# A minibinder against a DUF3617 domain-containing protein

The target is a DUF3617 domain-containing protein from Comamonadaceae.

Target sequence: MRFNPLYLLALGAALWVAQTAAQGTQGKKNPMPARKSGLWEVTLRGESPGPRQGQTVLQCTNTEAEAYMLMSIVPGQENCGEVKVARRAKGAGYDIRTVCQTHSNRVDTRMELTGDLQTAYVGRFSAKYSQRPLRDPGPTVFEGRWLGDCKLGQRPGDMVLPNGVTVNVVDDKKRAEAHETEEHGHARR

Starting binder: MKKEKLRKILEKAFDNPDKAMEELVKFIDELKEEKASAEEIEELMEEKKEMIKIMKDNPKGPTSVIVFFYLYTMTKLEDILEEQ

The two are predicted to dock like this:
């Protein structure tokens, strides 16, 4: 979350303004969807046809971590002016759109989730950057499958990458918040 | 070497993610244009442990950088292998 320390605010405090930016954030009608708590196996692929392995990660999550887990792939997620969540009819899935800021780019993303967020789902993610010569990354397809409880020693927010290294998206958020406090000074009160 | 080039691109992601993304897309396109061999692509994929370690040990590096750039890169390299 610290591509730019000046923009590490989850609320887009890049607005200084954080307070004013909060007026434009989503979260009123359709909250961010949450997968069943526990351990998920998520496999990511490009859209090329053919039998490919993909890149498989394990994700230990719970209700609190889910806000960071689904957003973890979104560029500029620490500085989003817009997060719109729309449900498809009758539990068929979710359409999630974000407008976020990285350094000099506005990044518009779309994430489509289908299937059952309690057992097995399919997602599709794409992003468009506002400036050239940057090419938009191609879409990423991912499939999630619930495996049960997190393993002993895992914490909510843990992602176990294909090489076995574990990163934690909750720790990253806490680190970003601490860094922001140091930079902005805390005597404002 | 291509491995070193890829590593340098990913290291930039912490300070200038837009530039790093631009360079990464170009790097992938160059691999396709040069018709990089399966062996070269597999060598790049073997850098994944080192790339993640460098990104995780960076005190300014958010997890989203690690997740996005690592998985994007590996997915694109895998796509190149599948086309061969």
């Amino acid at each position: 979350m610290r591509f730019n320390p000046l923009y590490l605010l989850a609320l887009g405090a890049a607005l200084w303004v954080a307070q004013t930016a909060a007026q434009g954030t989503q979260g009123k009608k359709n909250p961010m969807p949450a997968r069943k708590s526990g351990l998920w196996e998520v496999t990511l692929r490009g859209e090329s046809p053919g039998p490919r392995q993909g890149q498989t990660v394990l994700q230990c999550t719970n209700t609190e971590a889910e806000a960071y887990m689904l957003m973890s792939i979104v560029p500029g997620q620490e500085n989003c002016g817009e997060v719109k969540v729309a449900r498809r009819a009758k539990g068929a899935g979710y359409d999630i759109r974000t407008v976020c800021q990285t350094h000099s780019n506005r990044v518009d993303t779309r994430m489509e989730l289908t299937g059952d967020l309690q057992t097995a789902y399919v997602g599709r993610f794409s992003a468009k950057y506002s400036q050239r010569p940057l090419r938009d990354p191609g879409p990423t397809v991912f499939e999630g499958r619930w495996l049960g409880d997190c393993k002993l020693g895992q914490r909510p927010g843990d992602m176990v990458l294909p090489n076995g290294v574990t990163v934690n998206v909750v720790d990253d958020k806490k680190r970003a918040e601490a860094h922001e406090t140091e930079e902005h000074g805390h005597a404002r009160r | 070497m291509k491995k070193e080039k890829l590593r340098k691109i990913l290291e930039k992601a912490f300070d200038n993610p837009d530039k790093a993304m631009e360079e990464l897309v170009k790097f992938i396109d160059e691999l396709k244009e040069e018709k990089a061999s399966a062996e070269e692509i597999e060598e790049l994929m073997e850098e994944k442990k080192e790339m993640i370690k460098i990104m995780k040990d960076n005190p300014k590096g958010p997890t989203s950088v690690i997740v996005f750039f690592y998985l994007y890169t590996m997915t694109k390299l895998e796509d190149i292998l599948e086309e061969q």

Every structure here, and every gain, loss or retention of binding, is computed rather than measured.

## The target-facing side of helix 5

The first mutant changes D to R at position 79 of the binder, and the calculation disfavors it relative to the parent sequence, meaning the best design so far. D79 lies against G46 in a target loop, whereas the arginine mutant cannot be placed reliably. Either the added length or the reversed charge could be responsible.

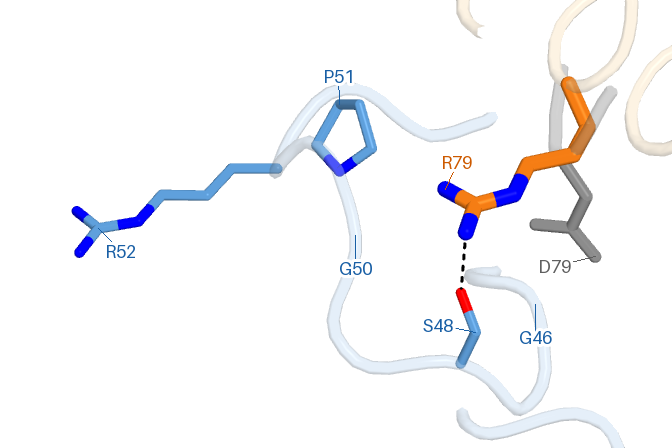
D to R at position 79, with the old side chain in gray, the new one in orange, and target residues including G46, S48 and R52 in blue. Only one of the repeated predictions is pictured each time, with dashes for its possible hydrogen bonds; the text counts only contacts that most of the models share.

Replacing L with F at position 71 leaves predicted binding about the same, and the parent sequence stays. Leucine rests on the target's hydrophobic L44, V57 and P162. Phenylalanine keeps the first two and trades P162 for Q55 and L161, so the patch seems to accept a larger nonpolar group without rewarding it.

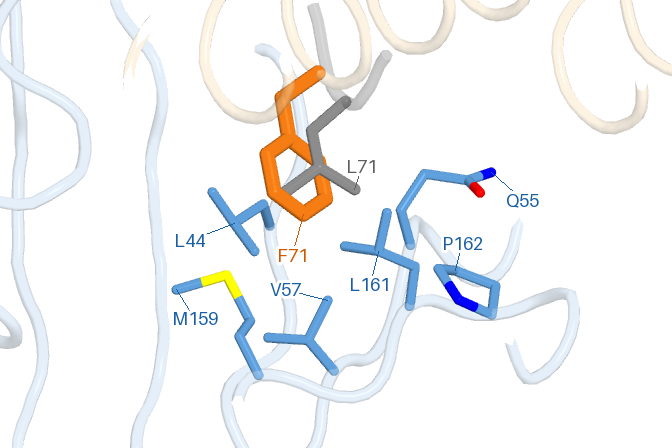
L to F at position 71, among target L44, Q55, V57, L161 and P162.

T to Q at position 75 is disfavored by the calculation. Threonine sits against target R45, but with glutamine the model finds no dependable arrangement of the complex. A longer, more flexible polar side chain may fit poorly where the helix meets this strand.

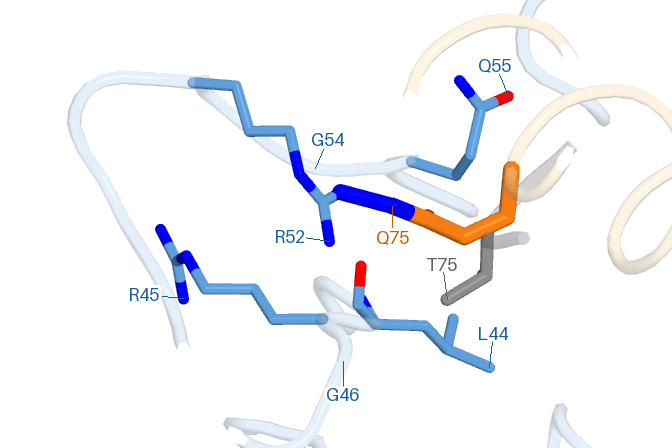
T to Q at position 75, near target L44, R45 and G46.

The calculation disfavors L to R at position 71. Leucine's packing on target L44, V57 and P162 gives way to an uncertain placement, plausibly because burying a charge among nonpolar side chains is costly.

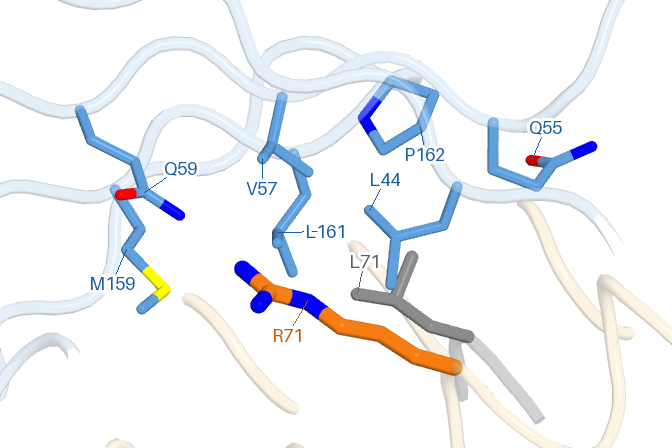
L to R at position 71, laid onto the parent's pose beside target L44, V57 and P162.

F to L at position 68 is neutral in the calculation and is not kept. The aromatic ring touches target I73 and F125, while leucine finds no lasting partner. Binder Y70 gains a contact with target L161, so either that compensates or the ring contributes little.

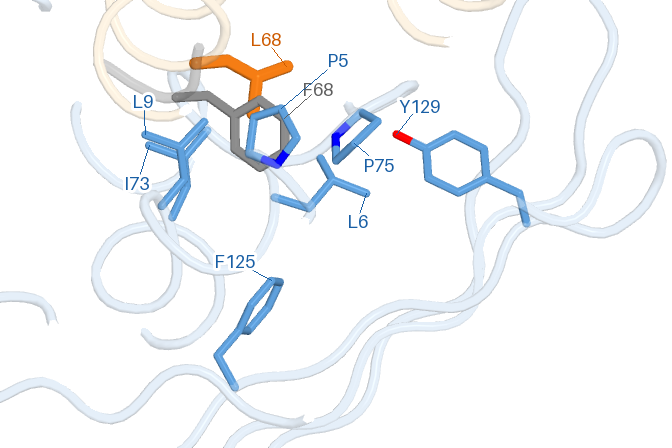
F to L at position 68, with target I73, P75, F125 and Y129.

## The rim of the interface

One mutant combines P to Q at position 17, V to N at position 65, E to D at position 78 and E to K at position 82. The calculation has no clear preference, and the parent sequence stands. In helix 2, position 17 gives up its contact with target H103, which binder N16 picks up. In helix 5, N65 reaches target P75, where valine had no steady partner. The shorter D78 loses its packing on target R52 and G54, and K82 keeps R52 but leaves P51. These gains and losses may cancel, or each may be minor.

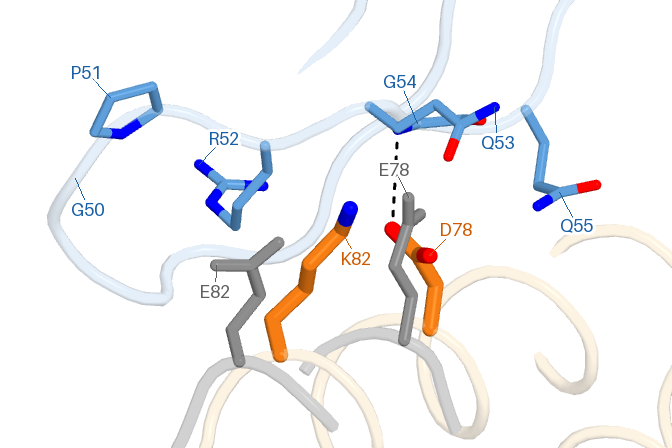
E to K at position 82 and E to D at position 78, along the target stretch from G50 to Q55.

On its own, E to N at position 78 makes little computed difference and is set aside. Asparagine stays against target R52 but leaves G54, and binder V25 loses touch with target R135. A negative charge at position 78 appears dispensable in this parent sequence.

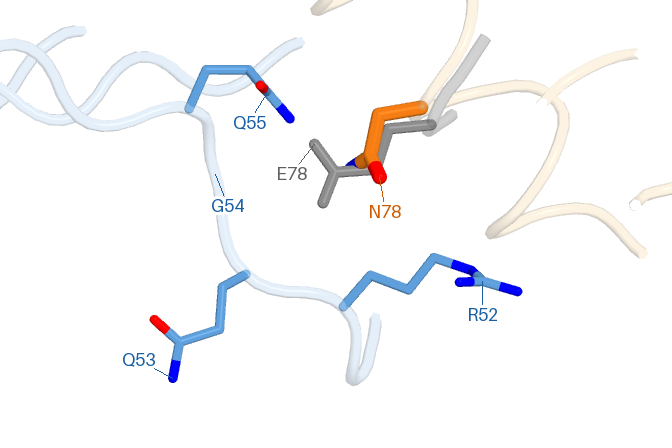
E to N at position 78, beside target R52, Q53, G54 and Q55.

With E to Q at position 78, predicted binding again holds level, and the parent sequence is retained. The binder shifts, and glutamine leaves target R52, keeps G54 and hydrogen-bonds to Q55. Binder E82 also bonds to the backbone of target Q53. An amide seems an adequate substitute for the carboxylate on this polar edge.

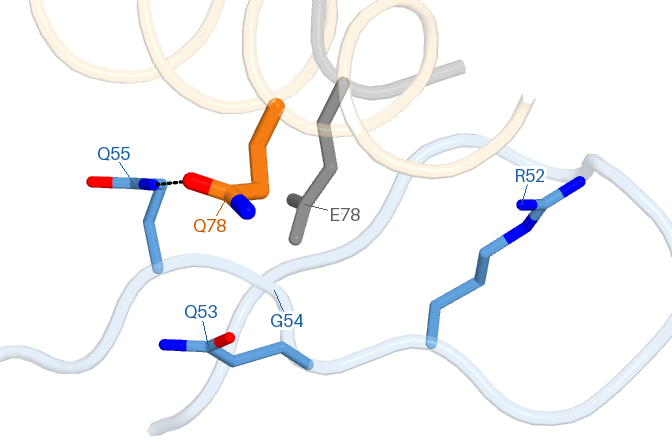
E to Q at position 78, facing target R52, G54 and Q55.

## The hydrophobic center and helix 1

L to N at position 71 is disfavored by the calculation. Asparagine is close to leucine in size, yet the mutant has no trustworthy docked position. Taken with the phenylalanine and arginine mutants, this suggests that the target patch of L44, V57 and P162 selects for nonpolar character more than for exact shape.

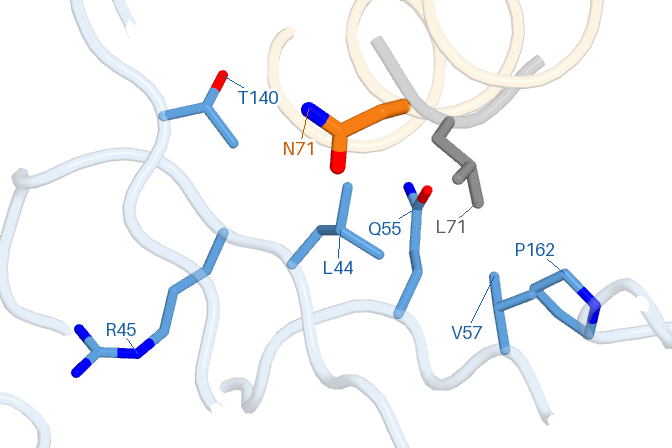
L to N at position 71, with target L44, Q55, V57 and P162.

The calculation is indifferent to F to W at position 14, in helix 1, and phenylalanine stays. Neither ring makes a persistent contact with the target, which probably explains why the extra bulk goes unnoticed.

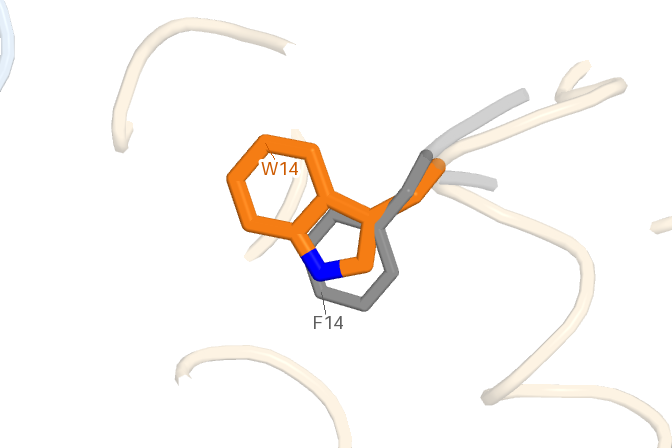
F to W at position 14, with no target residue near enough to draw.

## Helix 2, helix 4 and the start of helix 5

Another mutant combines V to I at position 25, E to D at position 47, S to R at position 64 and V to I at position 67. It is favored by the calculation and becomes the parent sequence. In helix 2, I25 keeps valine's contact with target R135 and adds P133, which binder M21 now touches too. In helix 5, serine lay against target S72, whereas the longer R64 reaches Q77 and hydrogen-bonds to it. I67, like the valine before it, only grazes the target, and loop position 47 has no steady partner before or after. Fuller nonpolar packing and the new hydrogen bond are both plausible contributors, but no mutant separates the replacements.

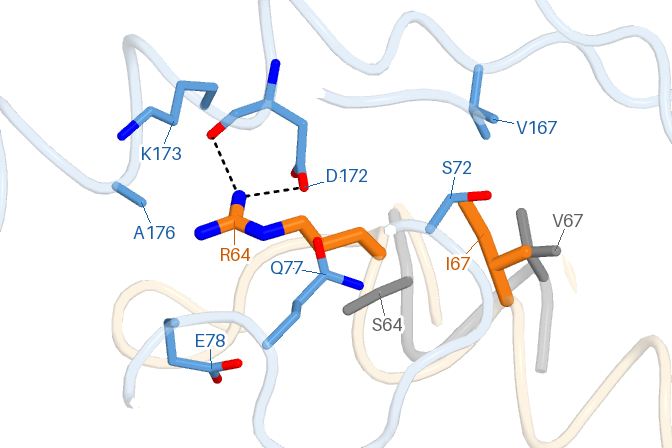
S to R at position 64 and V to I at position 67, near target S72, Q77, V167 and D172.

The calculation favors I to K at position 54, in helix 4, and the replacement is carried forward. Neither residue holds a contact with the target, so any effect is presumably indirect. Elsewhere, binder K53, I67 and L71 gain contacts with target V165, L161 and Q55, respectively. Binder D18 loses a hydrogen bond to the backbone of target N105, and binder F68 leaves target F125. Lysine may alter how the helices settle, but the contacts do not establish a cause.

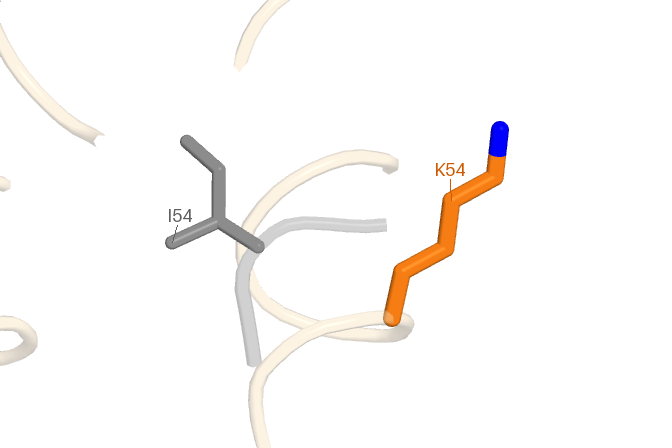
I to K at position 54, with the old binder laid onto the new pose and no target residue close enough to show.

P to K at position 62 is favored by the calculation and joins the parent sequence. Proline, near the start of helix 5, only brushes target D172 and A176, while K62 hydrogen-bonds to D172 through its backbone. Proline lacks an amide hydrogen, so the benefit may come from removing it more than from adding lysine: the free NH groups in a helix's first turn are natural partners for a carboxylate. Binder R64 now also rests on target D172, and binder K49 and K60 reach target V165 and H179, respectively. Binder D18 loses its packing against target S104.

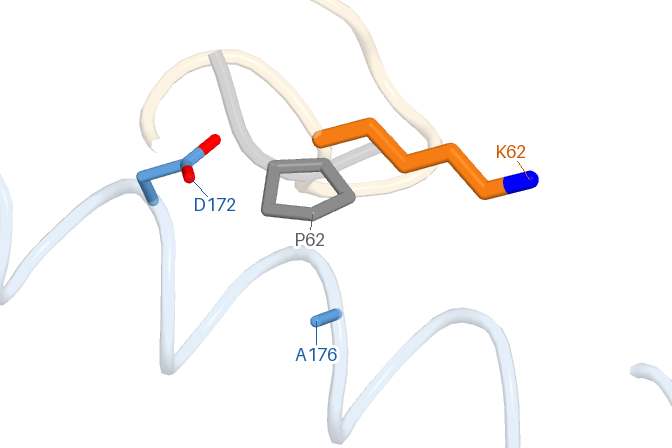
P to K at position 62, next to target D172 and A176.

## The salt bridges and the far half of helix 5

A further mutant combines E to L at position 22, D to L at position 57, N to Q at position 58 and T to I at position 75. The calculation strongly disfavors it. The leucines remove salt bridges from binder E22, in helix 2, to target R132 and from binder D57, in a loop, to target R175. Q58 preserves the backbone hydrogen bond to R175, and I75 keeps threonine's contacts with target L44 and R45 while adding Q55. The binder also shifts, and its D47 loses a hydrogen bond to target N163 that the parent sequence has by now acquired. The lost charge pairs are a likely cause, though the other replacements may share the responsibility.

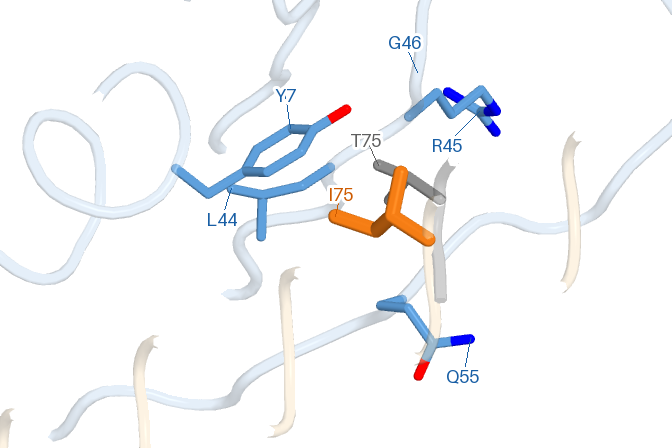
T to I at position 75, among target L44, R45, G46 and Q55.

T to S at position 75 is heavily disfavored by the calculation. Threonine fits against target L44 and R45, but serine, just a methyl group smaller, merely skims G46 and Q55. The binder moves, and its helix 2 loses packing on target Y129, R132 and P133. Since the longer glutamine is also disfavored, threonine's compact, branched shape may help seat the whole binder.

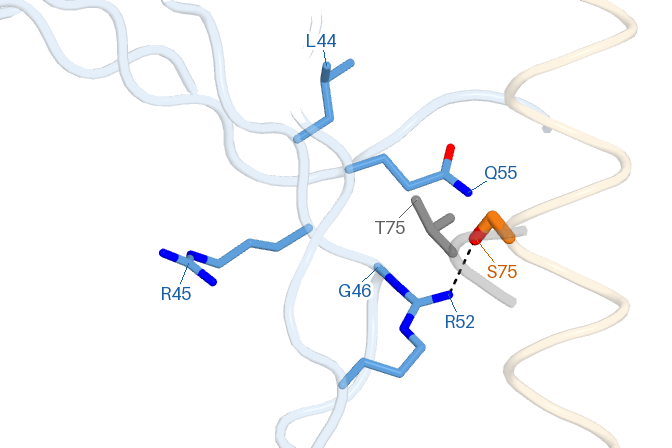
T to S at position 75, beside target L44, R45, G46 and Q55.

For E to M at position 78, the calculation favors the parent sequence by a wide margin. In this parent, glutamate touches target G54 and hydrogen-bonds to Q55. Methionine lies against target R52 instead, and binder D18 loses its packing on target T102. Aspartate, asparagine and glutamine are tolerated in earlier mutants, not always with a bond to Q55, so polarity may matter more than that particular bond. Those mutants derive from a different parent sequence, which limits the comparison.

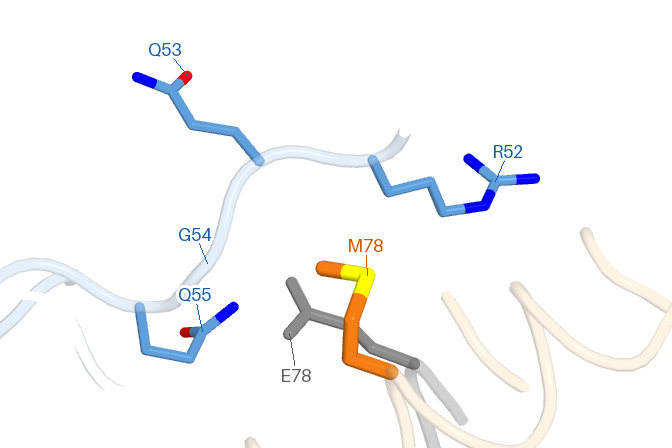
E to M at position 78, with target R52, Q53, G54 and Q55.

## The interface as a whole

The best design is the one completed by P to K at position 62, and the calculation favors it greatly over the start. It also carries V to I at position 25, E to D at position 47, I to K at position 54, S to R at position 64 and V to I at position 67.

Final binder: MKKEKLRKILEKAFDNPDKAMEELIKFIDELKEEKASAEEIEELMEDKKEMIKKMKDNPKGKTRVIIFFYLYTMTKLEDILEEQ

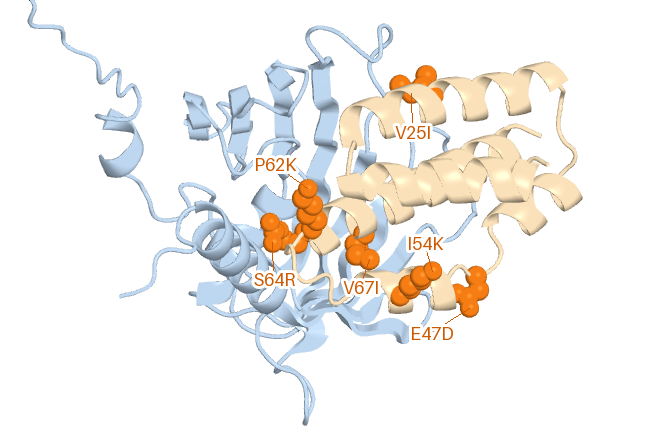
The final complex, with the target in pale blue, the binder in pale orange and the side chains that differ from the start as orange spheres.

The predictions favor a binder that lays helix 5 across the target's strands, with nonpolar contacts in the middle and polar ones at both ends. They prefer leucine or phenylalanine at position 71, against target L44 and V57, and threonine at position 75, against L44 and R45. Toward the far end, they favor a polar residue at position 78 and aspartate over arginine at position 79, which in the final model hydrogen-bonds to the backbone of target E47 and S48. At the near end, the favored design offers target D172 a non-proline backbone at position 62 and a salt bridge from R64.

On the flanks, that design packs M21 and I25 against target P133 and P137, and pairs acidic residues at positions 22 and 57 with target R132 and R175, although none of these positions is tested alone. The calculations argue against arginine or asparagine at position 71, glutamine or serine at position 75, methionine at position 78 and, less certainly, exchanging the flanking salt bridges for nonpolar side chains.